# Designing a nanobody against a YqgF/RNase H-like protein

The target is a YqgF/RNase H-like domain-containing protein from Candidatus Peregrinibacteria.

Target sequence: MSSPTVLGFDIGTRHTGVAIAFADSGMAVTKDTIDHTSNEELLASIGALVAQHHVKHCILGLPRLPGGEEGGQAAFVRSIGDKLAQKGMKVSYIDERYTTARNSQYDGNAAAACSILTIYLERTKNLT

Starting nanobody, numbered sequentially along the chain: EVQLVESGGGLVQAGGSLRLSCVASGIIPSDDALAWYRQPPGNERDWVATIAGSITNYADSVKGRFTVSRDNAKNTLYLQMNSLEPEDTATYYCWDAFPDIWGQGTLVTVSS

Folding the sequences together gives this model.
């Protein structure tokens, strides 16, 4: 079996950051941000990337409140993840409090998505 | 379970056109991502084009020459291939990203 290509997303209400780790690369690189005005538009854009890169696994950043509980943003992200899972996609979540995108230069959607995917890849490397 | 069947392949001279069809055996939701891939002889399978809802994307090598489209009433995905070149020679596959189903492929041969 070939190593899978994996997509990472920093989902916002209007803008979603995108990163990809190609099979055998082990490194996350940024892709163009998705600009969307509806959930249907976001899901279609994710689907297009999935189809372009033959992706079976999506990693979503989970934006928790400062105290660690999930608020409305996390519920929104989980609703998108649930729809992807209904279609047969493997979906995993990374708590965004562990990402490195903390200032204006590093708060970009793509940088956050890249950090999310990097953390996932480091965790799976340690589990094998 | 949905099955995908490609057709429309054949032998064509360089500069010619072909239209490939991919018919689904069941209903495919209109928001599912569908794609065309191709496998040149002796090479790996390469992405060609994607359609997802109203979004279409193309590999750089085919932009301006190929058009992907979809007829939801007929459960059919199309690939219009114009200005064909010998490097377009490949087996063309359609793919449904959800739930990850491939067609059997249709061979396109472009002669010089």
């Amino acid at each position: 079996m070939s190593s899978p290509t994996v997509l990472g997303f920093d989902i916002g209400t209007r803008h979603t950051g995108v990163a990809i780790a190609f099979a055998d690369s082990g490194m996350a690189v940024t892709k163009d941000t998705i600009d969307h005005t509806s959930n249907e538009e976001l899901l279609a854009s994710i689907g297009a990337l999935v189809a372009q890169h033959h992706v079976k696994h999506c990693i979503l950043g989970l934006p928790r409140l400062p105290g660690g509980e999930e608020g409305g943003q996390a519920a929104f992200v989980r609703s998108i993840g649930d729809k992807l899972a209904q279609k047969g996609m493997k979906v995993s979540y990374i708590d965004e409090r562990y990402t490195t995108a903390r200032n204006s230069q590093y708060d970009g959607n793509a940088a956050a998505a890249c950090s999310i995917l990097t953390i996932y890849l480091e965790r799976t490397k340690n589990l094998t | 379970e949905v099955q995908l069947v490609e057709s429309g392949g054949g032998l064509v001279q360089a500069g010619g056109s072909l239209r490939l069809s991919c018919v689904a055996s069941g209903i495919i939701p209109s928001d599912d991502a569908l794609a065309w891939y191709r496998q040149p002889p002796g090479n790996e399978r390469d992405w060609v084009a994607t359609i997802a809802g109203s979004i279409t994307n193309y590999a750089d090598s085919v932009k301006g020459r190929f058009t992907v489209s979809r007829d939801n009433a007929k459960n059919t995905l199309y690939l219009q291939m114009n200005s064909l070149e010998p490097e377009d020679t490949a087996t063309y596959y359609c793919w449904d990203a959800f739930p990850d189903i491939w067609g059997q492929g249709t061979l396109v041969t472009v002669s010089s």

The structures and binding effects below may be plausible, but all are computed, not measured.

## 1. Ala52 to Asn

Binder Ala52, in CDR2, rests against Ala44 and Ala48 of a target helix. What does changing it to Asn do to the modelled strength of the complex?

It is predicted to weaken it, and no reliable pose emerges. Asn may be too large for a spot so close to the helix.

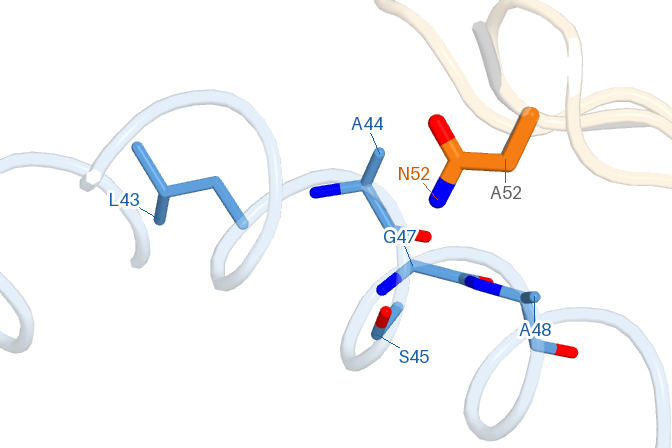
Ala52 to Asn, overlaid on the earlier pose near target Ala44 and Ala48, with the old side chain gray, the new one orange and target residues blue. These views use one predicted model apiece and draw its polar contacts as dashes; only those that persist from model to model count as bonds in the text.

## 2. Ala52 to Ser

The same binder alanine, against target Ala44 and Ala48, becomes Ser. Briefly, what happens to binding?

Predicted binding improves greatly, making this the running best. Ser52 keeps the Ala48 contact and hydrogen-bonds to the backbone of Ala44. Its hydroxyl probably adds an anchor without much bulk.

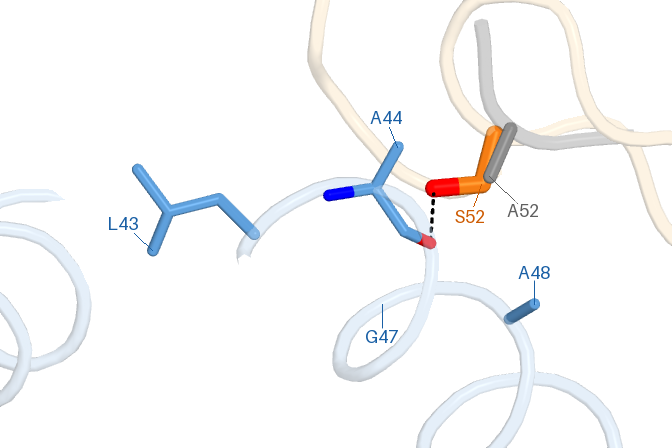
Ala52 to Ser, beside target Ala44 and Ala48.

## 3. Asp32 to Ser, Ile55 to Asp

Binder Asp32, in CDR1, forms a salt bridge with target Lys87, while Ile55, in CDR2, lies on target Ala44 and Ser45. Is this candidate an upgrade over the running best?

No, it is a large predicted downgrade, with no dependable pose. Removing a charge pair could hurt, as could pressing a carboxylate against the helix.

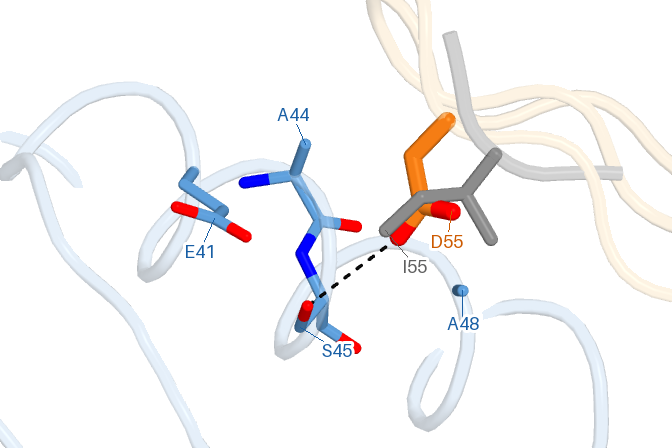
Ile55 to Asp, near target Glu41, Ala44 and Ser45.

## 4. Ser52 to Val, Asp100 to Tyr

Binder Ser52 hydrogen-bonds to target Ala44, and Asp100, in CDR3, leans on target Lys56. Would these changes make the binder better?

Probably not; it looks far worse in the prediction, with no convincing pose. Val cannot make the side-chain hydrogen bond, and Tyr replaces a small acid with a ring. Either may be responsible.

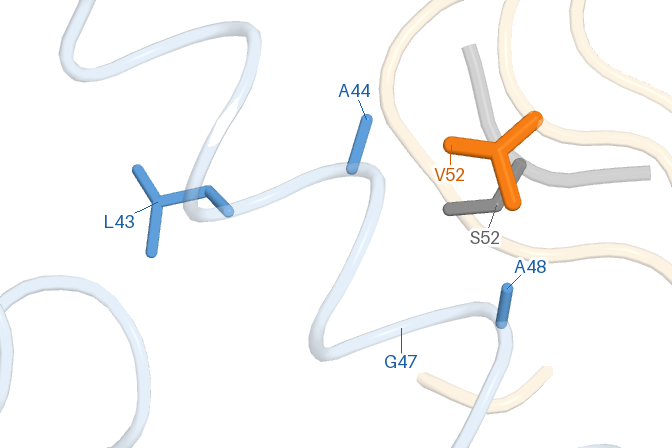
Ser52 to Val, beside target Ala44 and Ala48.

## 5. Gly53 to Arg, Asp100 to Glu

Binder Gly53, in CDR2, grazes target Ala44, and Asp100 meets target Lys56. What do these changes do to the complex?

They are predicted to weaken it severely, leaving its pose uncertain. Glu keeps the charge, so its extra length or the bulky, positive Arg may be the problem.

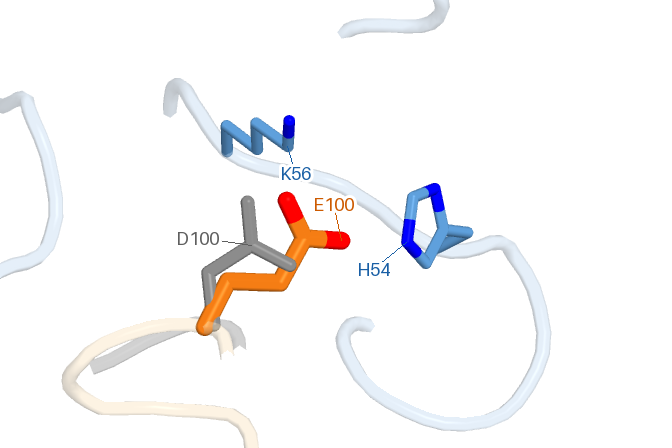
Asp100 to Glu, overlaid on the earlier pose near target His54 and Lys56.

## 6. Phe98 to Tyr, Pro99 to Ser

In the binder's CDR3, Phe98 lies against target Lys87 and Met89, and Pro99 just brushes Lys87. How does binding respond?

It improves in the prediction, and both changes join the running best. Tyr98 keeps the ring's contacts, Ser99 has no consistent partner, and binder Ala97 now meets target Ala51. Losing proline may let the loop settle closer, though neither change is tested alone here.

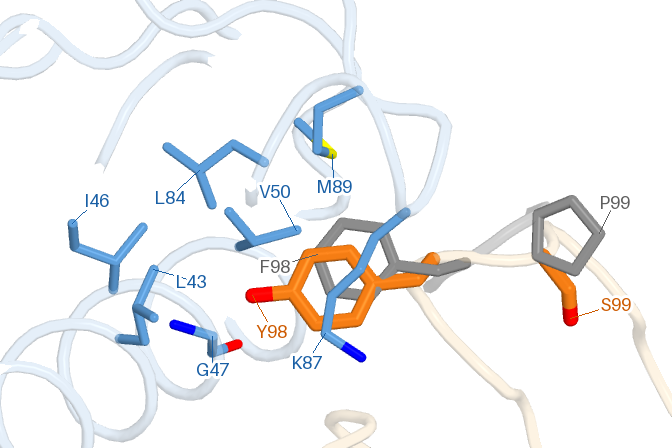
Phe98 to Tyr and Pro99 to Ser, near target Leu84, Lys87 and Met89.

## 7. Gly53 to Met, Trp95 to Met

Binder Gly53 scarcely reaches target Ala44, while Trp95, in CDR3, covers target Ala51 and His54. Is this pair an upgrade?

Yes, it is a predicted upgrade and becomes the running best. Met53 rests on Ala44, where binder Ser52 loses some packing, and Met95 only skims His54. Binder Ala97 gains target Val50, and Asp100 hydrogen-bonds to His54. Added nonpolar contact at 53, more room at 95, or both could explain the gain.

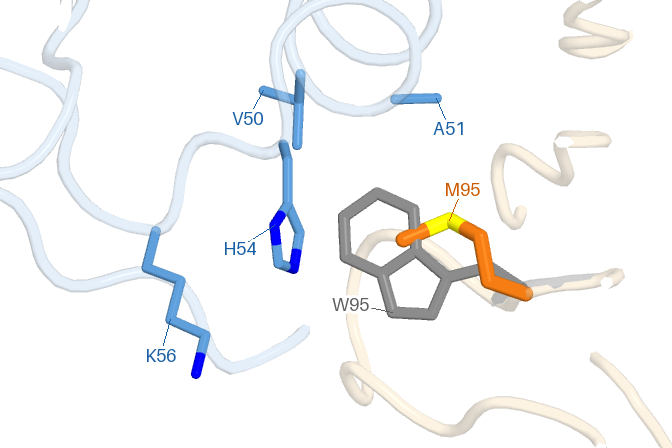
Trp95 to Met, near target Val50, Ala51 and His54.

## 8. Met95 to Arg, Tyr98 to Thr

Binder Met95 grazes target His54, and Tyr98 lies on target Lys87 and Met89. Would these changes improve predicted binding?

Probably not; the modelled result looks much worse. Arg95 brings positive charge near target Lys56, and Thr98 loses Met89. Other contacts shift, with binder Tyr37 losing its hydrogen bond to the backbone of target Gln52. Repulsion and the missing ring are both plausible causes.

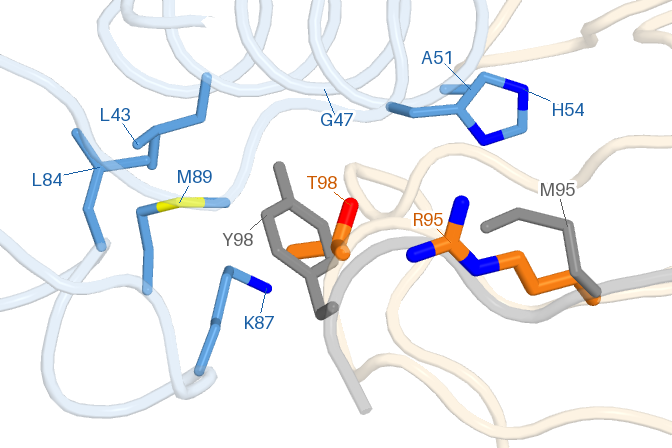
Met95 to Arg and Tyr98 to Thr, near target His54, Lys87 and Met89.

## 9. Met95 to Trp, Ala97 to Phe

Binder Met95 sits lightly by target His54, and Ala97 nestles against target Val50 and Ala51. What do two rings do to the computed strength of the complex?

They sharply reduce its predicted strength, and no trustworthy pose remains. Earlier designs accommodate Trp95, so crowding by Phe97 is the likelier cause.

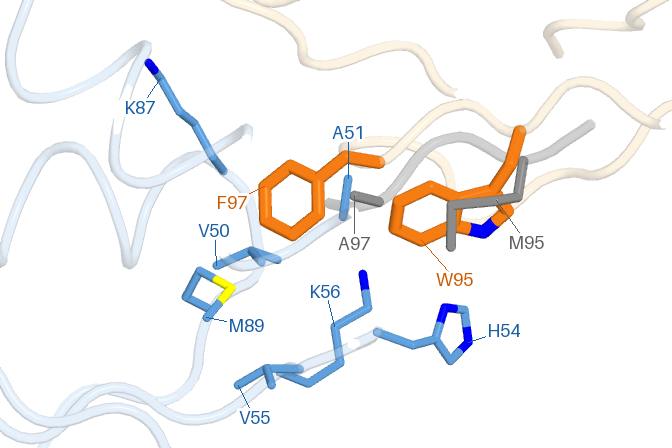
Met95 to Trp and Ala97 to Phe, near target Val50, Ala51 and His54.

## 10. Asp32 to Trp, Met53 to Trp

Binder Asp32 pairs with target Lys87, and Met53 rests on target Ala44. In brief, what is the effect on binding?

Predicted binding suffers. Trp32 finds no lasting partner, although Trp53 touches target Glu40 and Ala44, and binder Tyr98 gains target Leu43, Gly47 and Leu84. The lost salt bridge may outweigh these additions.

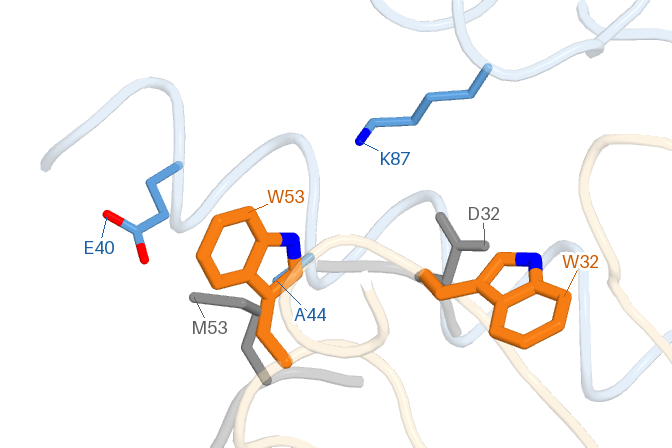
Asp32 to Trp and Met53 to Trp, near target Glu40, Ala44 and Lys87.

## 11. Tyr98 to Arg

Binder Tyr98 lies against target Lys87 and Met89. Is Arg an upgrade here?

No, it is a steep predicted downgrade, without a credible pose. Arg probably fits this partly nonpolar patch poorly and repels Lys87.

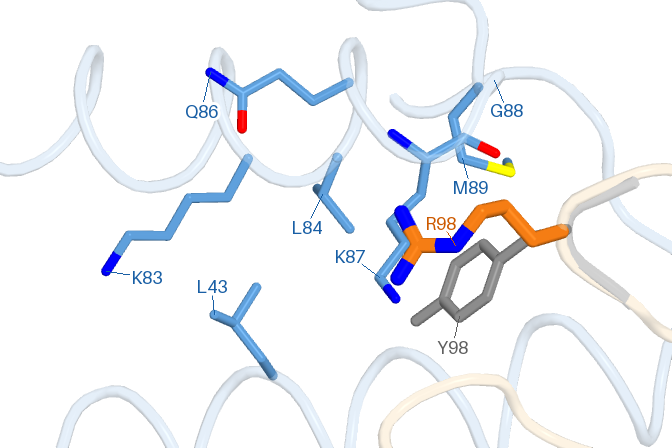
Tyr98 to Arg, overlaid on the earlier pose near target Leu84, Lys87 and Met89.

## 12. Asp31 to Asn, Ser99 to Asp

Binder Asp31, in CDR1, forms a salt bridge with target Lys87, which Ser99 brushes. Would moving the acid make the binder better?

Probably not; it is predicted to be worse. Asn31 hydrogen-bonds to Lys87, while Asp99 only grazes that residue and target Lys56. The relocated charge apparently fails to replace the salt bridge, or is itself unwelcome.

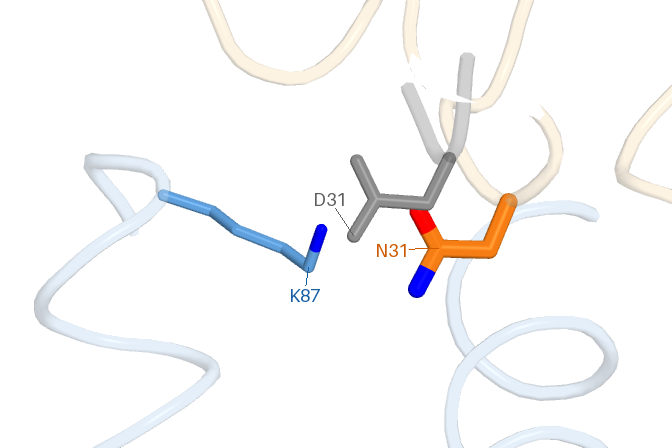
Asp31 to Asn, beside target Lys87.

## 13. Tyr98 to Phe

Binder Tyr98, on target Lys87 and Met89, loses its hydroxyl. What does this do to the complex?

Nothing notable is predicted, so Tyr stays. Phe98 keeps both contacts and adds target Gly47 and Leu84. The ring seems to be what matters.

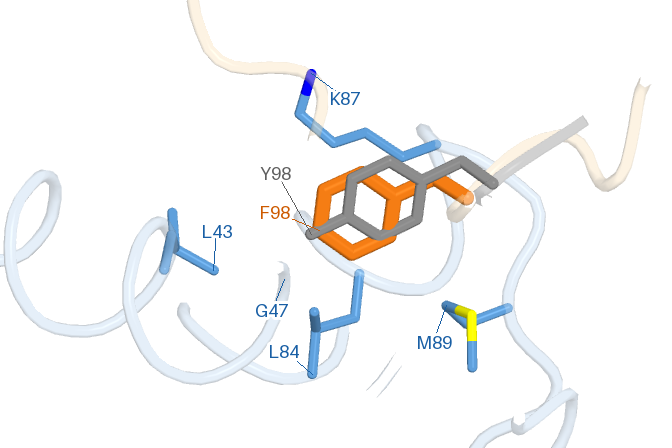
Tyr98 to Phe, among target Gly47, Leu84, Lys87 and Met89.

## 14. Asp31 to Ser, Ala97 to Gly

Binder Asp31 pairs with target Lys87, and Ala97 touches target Val50 and Ala51. What happens to binding?

There is no clear predicted effect, and the running best stands. Ser31 hydrogen-bonds to Lys87, and Gly97 makes only faint contact. Binder Tyr98 gains a hydrogen bond to the backbone of target Leu43, which may help offset the losses. The charge at 31 appears dispensable in this combination.

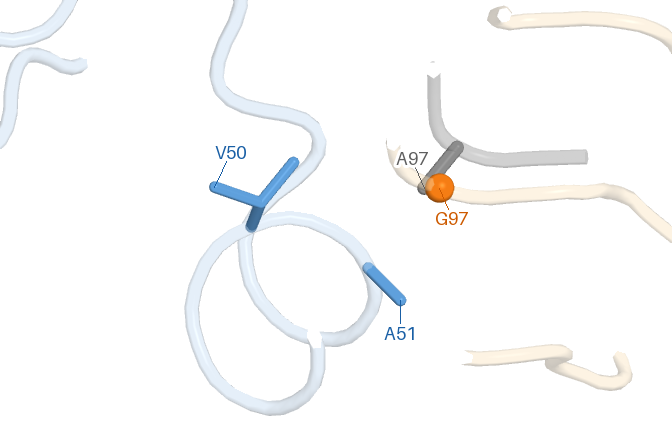
Ala97 to Gly, beside target Val50 and Ala51.

## 15. Ile55 to His, Tyr98 to Asp

Binder Ile55 lies on target Ala44 and Ser45, and Tyr98 on target Lys87 and Met89. Is this candidate an upgrade?

No, it is a major predicted downgrade, with no settled pose. Even near a lysine, an acid is probably a poor substitute for the ring, though His55 may share the blame.

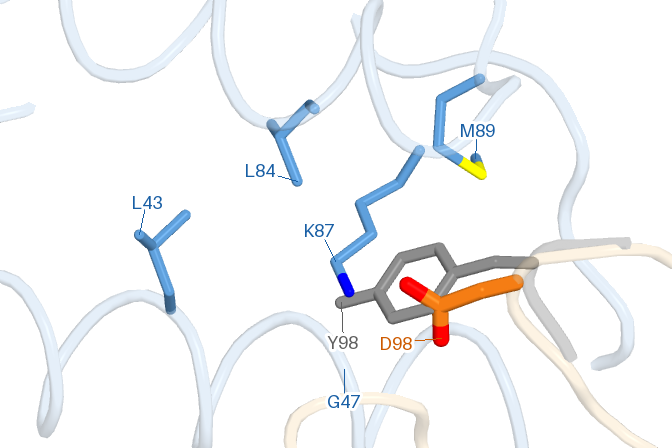
Tyr98 to Asp, overlaid on the earlier pose near target Leu84, Lys87 and Met89.

## 16. Ile55 to Ser, Asp100 to Asn

Binder Ile55 touches target Ala44 and Ser45, while Asp100 hydrogen-bonds to target His54 and leans on Lys56. Would these changes improve the binder?

Probably not; predicted binding looks unchanged, and neither is kept. Asn100 preserves both contacts, suggesting that shape matters more than charge there. Ser55 loses steady contact, and binder Asp32 and Ser52 lose their salt bridge and hydrogen bond. A new hydrogen bond from binder Ser30 to target Glu40 may partly compensate.

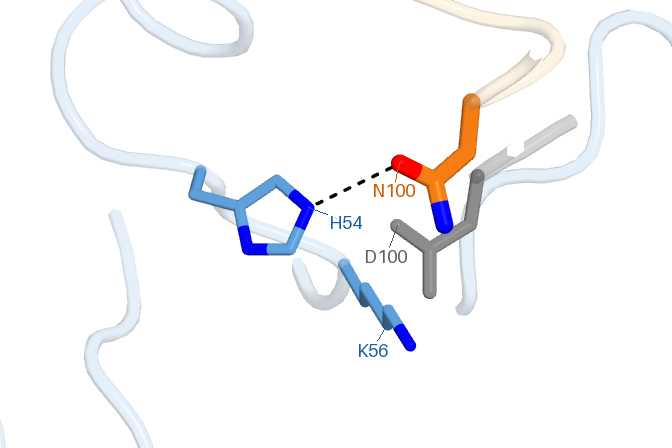
Asp100 to Asn, beside target His54 and Lys56.

## 17. Ala97 to Trp

Binder Ala97 sits against target Val50 and Ala51. What does Trp do to the modelled strength of the complex?

It is predicted to weaken it greatly, and no reliable pose is found. The large ring probably cannot fit where a methyl group already reaches the helix.

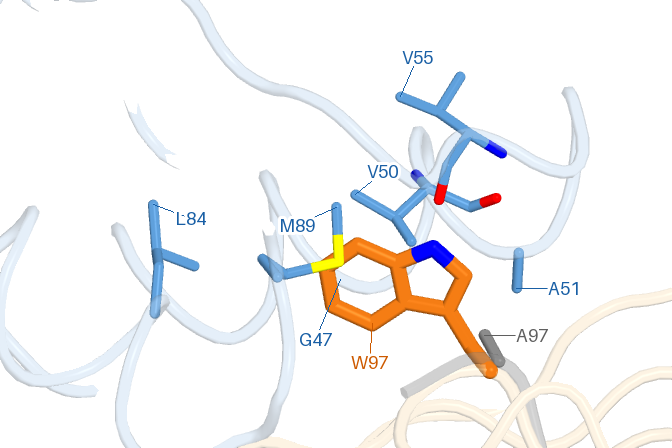
Ala97 to Trp, overlaid on the earlier pose near target Val50, Ala51 and Met89.

## 18. Ala97 to Thr, Ser99 to Trp

Binder Ala97 meets target Val50 and Ala51, and Ser99 skims target Lys87. How does binding fare?

It is heavily impaired in the prediction, with the pose left in doubt. Even branched Thr may overfill position 97, but Trp99 could also disturb the loop.

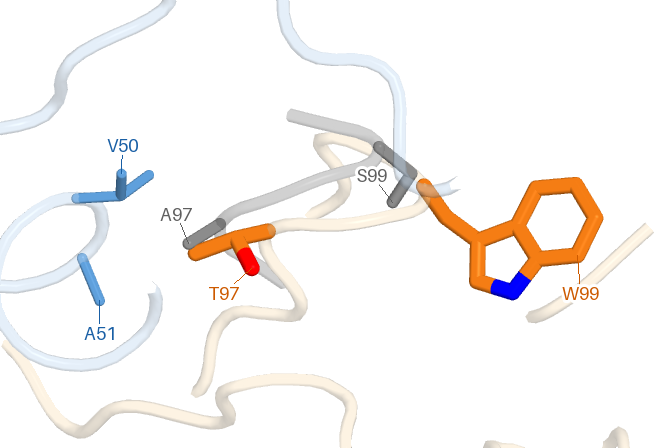
Ala97 to Thr and Ser99 to Trp, with target Val50 and Ala51.

## 19. Thr50 to Arg, Ile55 to Ala

In the binder's CDR2, Thr50 rests on target Ala48 and Ala51, and Ile55 on target Ala44 and Ser45. Is this pair an upgrade?

No, it is a large predicted downgrade, lacking a dependable pose. Since candidate 16 tolerates a small residue at 55, the likelier cause is Arg crowding the helix.

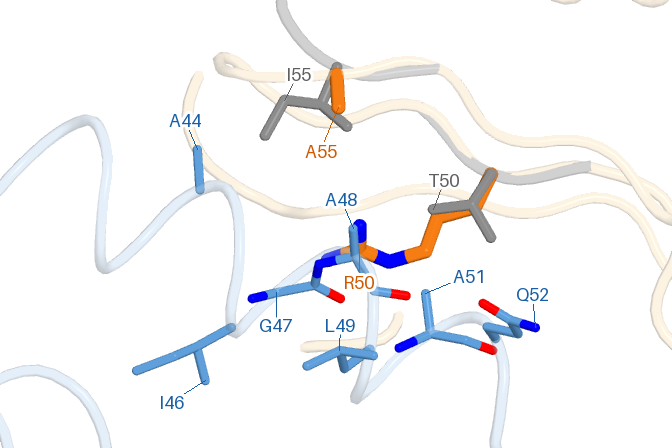
Thr50 to Arg and Ile55 to Ala, overlaid on the earlier pose near target Ala44, Ala48 and Ala51.

## What the target favors

The best design is candidate 7, which carries Ala52 to Ser, Gly53 to Met, Trp95 to Met, Phe98 to Tyr and Pro99 to Ser. It is predicted to bind far better than the start, with a confidently modelled interface.

Its sequence: EVQLVESGGGLVQAGGSLRLSCVASGIIPSDDALAWYRQPPGNERDWVATISMSITNYADSVKGRFTVSRDNAKNTLYLQMNSLEPEDTATYYCMDAYSDIWGQGTLVTVSS

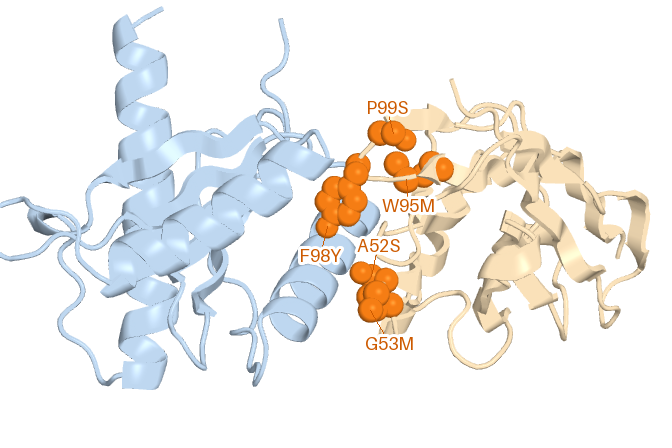
The final complex, with the target pale blue, the binder pale orange and the changed side chains as orange spheres.

The predictions favor small side chains against the target's alanine-rich helix: Ser at binder position 52 to hydrogen-bond to Ala44, Ala or Gly at 97, and probably Thr at 50. Met at 53 and 95 is favored as a pair. Position 98 wants Tyr or Phe against target Lys87 and Met89, and position 100 suits Asp or Asn beside target His54 and Lys56.

Binder Asp31 and Asp32 pair with target Lys87, though neither salt bridge appears indispensable. Framework Tyr37 hydrogen-bonds to the target backbone at Ala51, Gln52 and His54, while framework Trp47 and Trp102 rest on Gln52 and His54; none of these binder positions is varied here.

The predictions argue against bulk at binder positions 52 and 97, losing the ring at 98, and placing positive charge near target Lys56 or Lys87.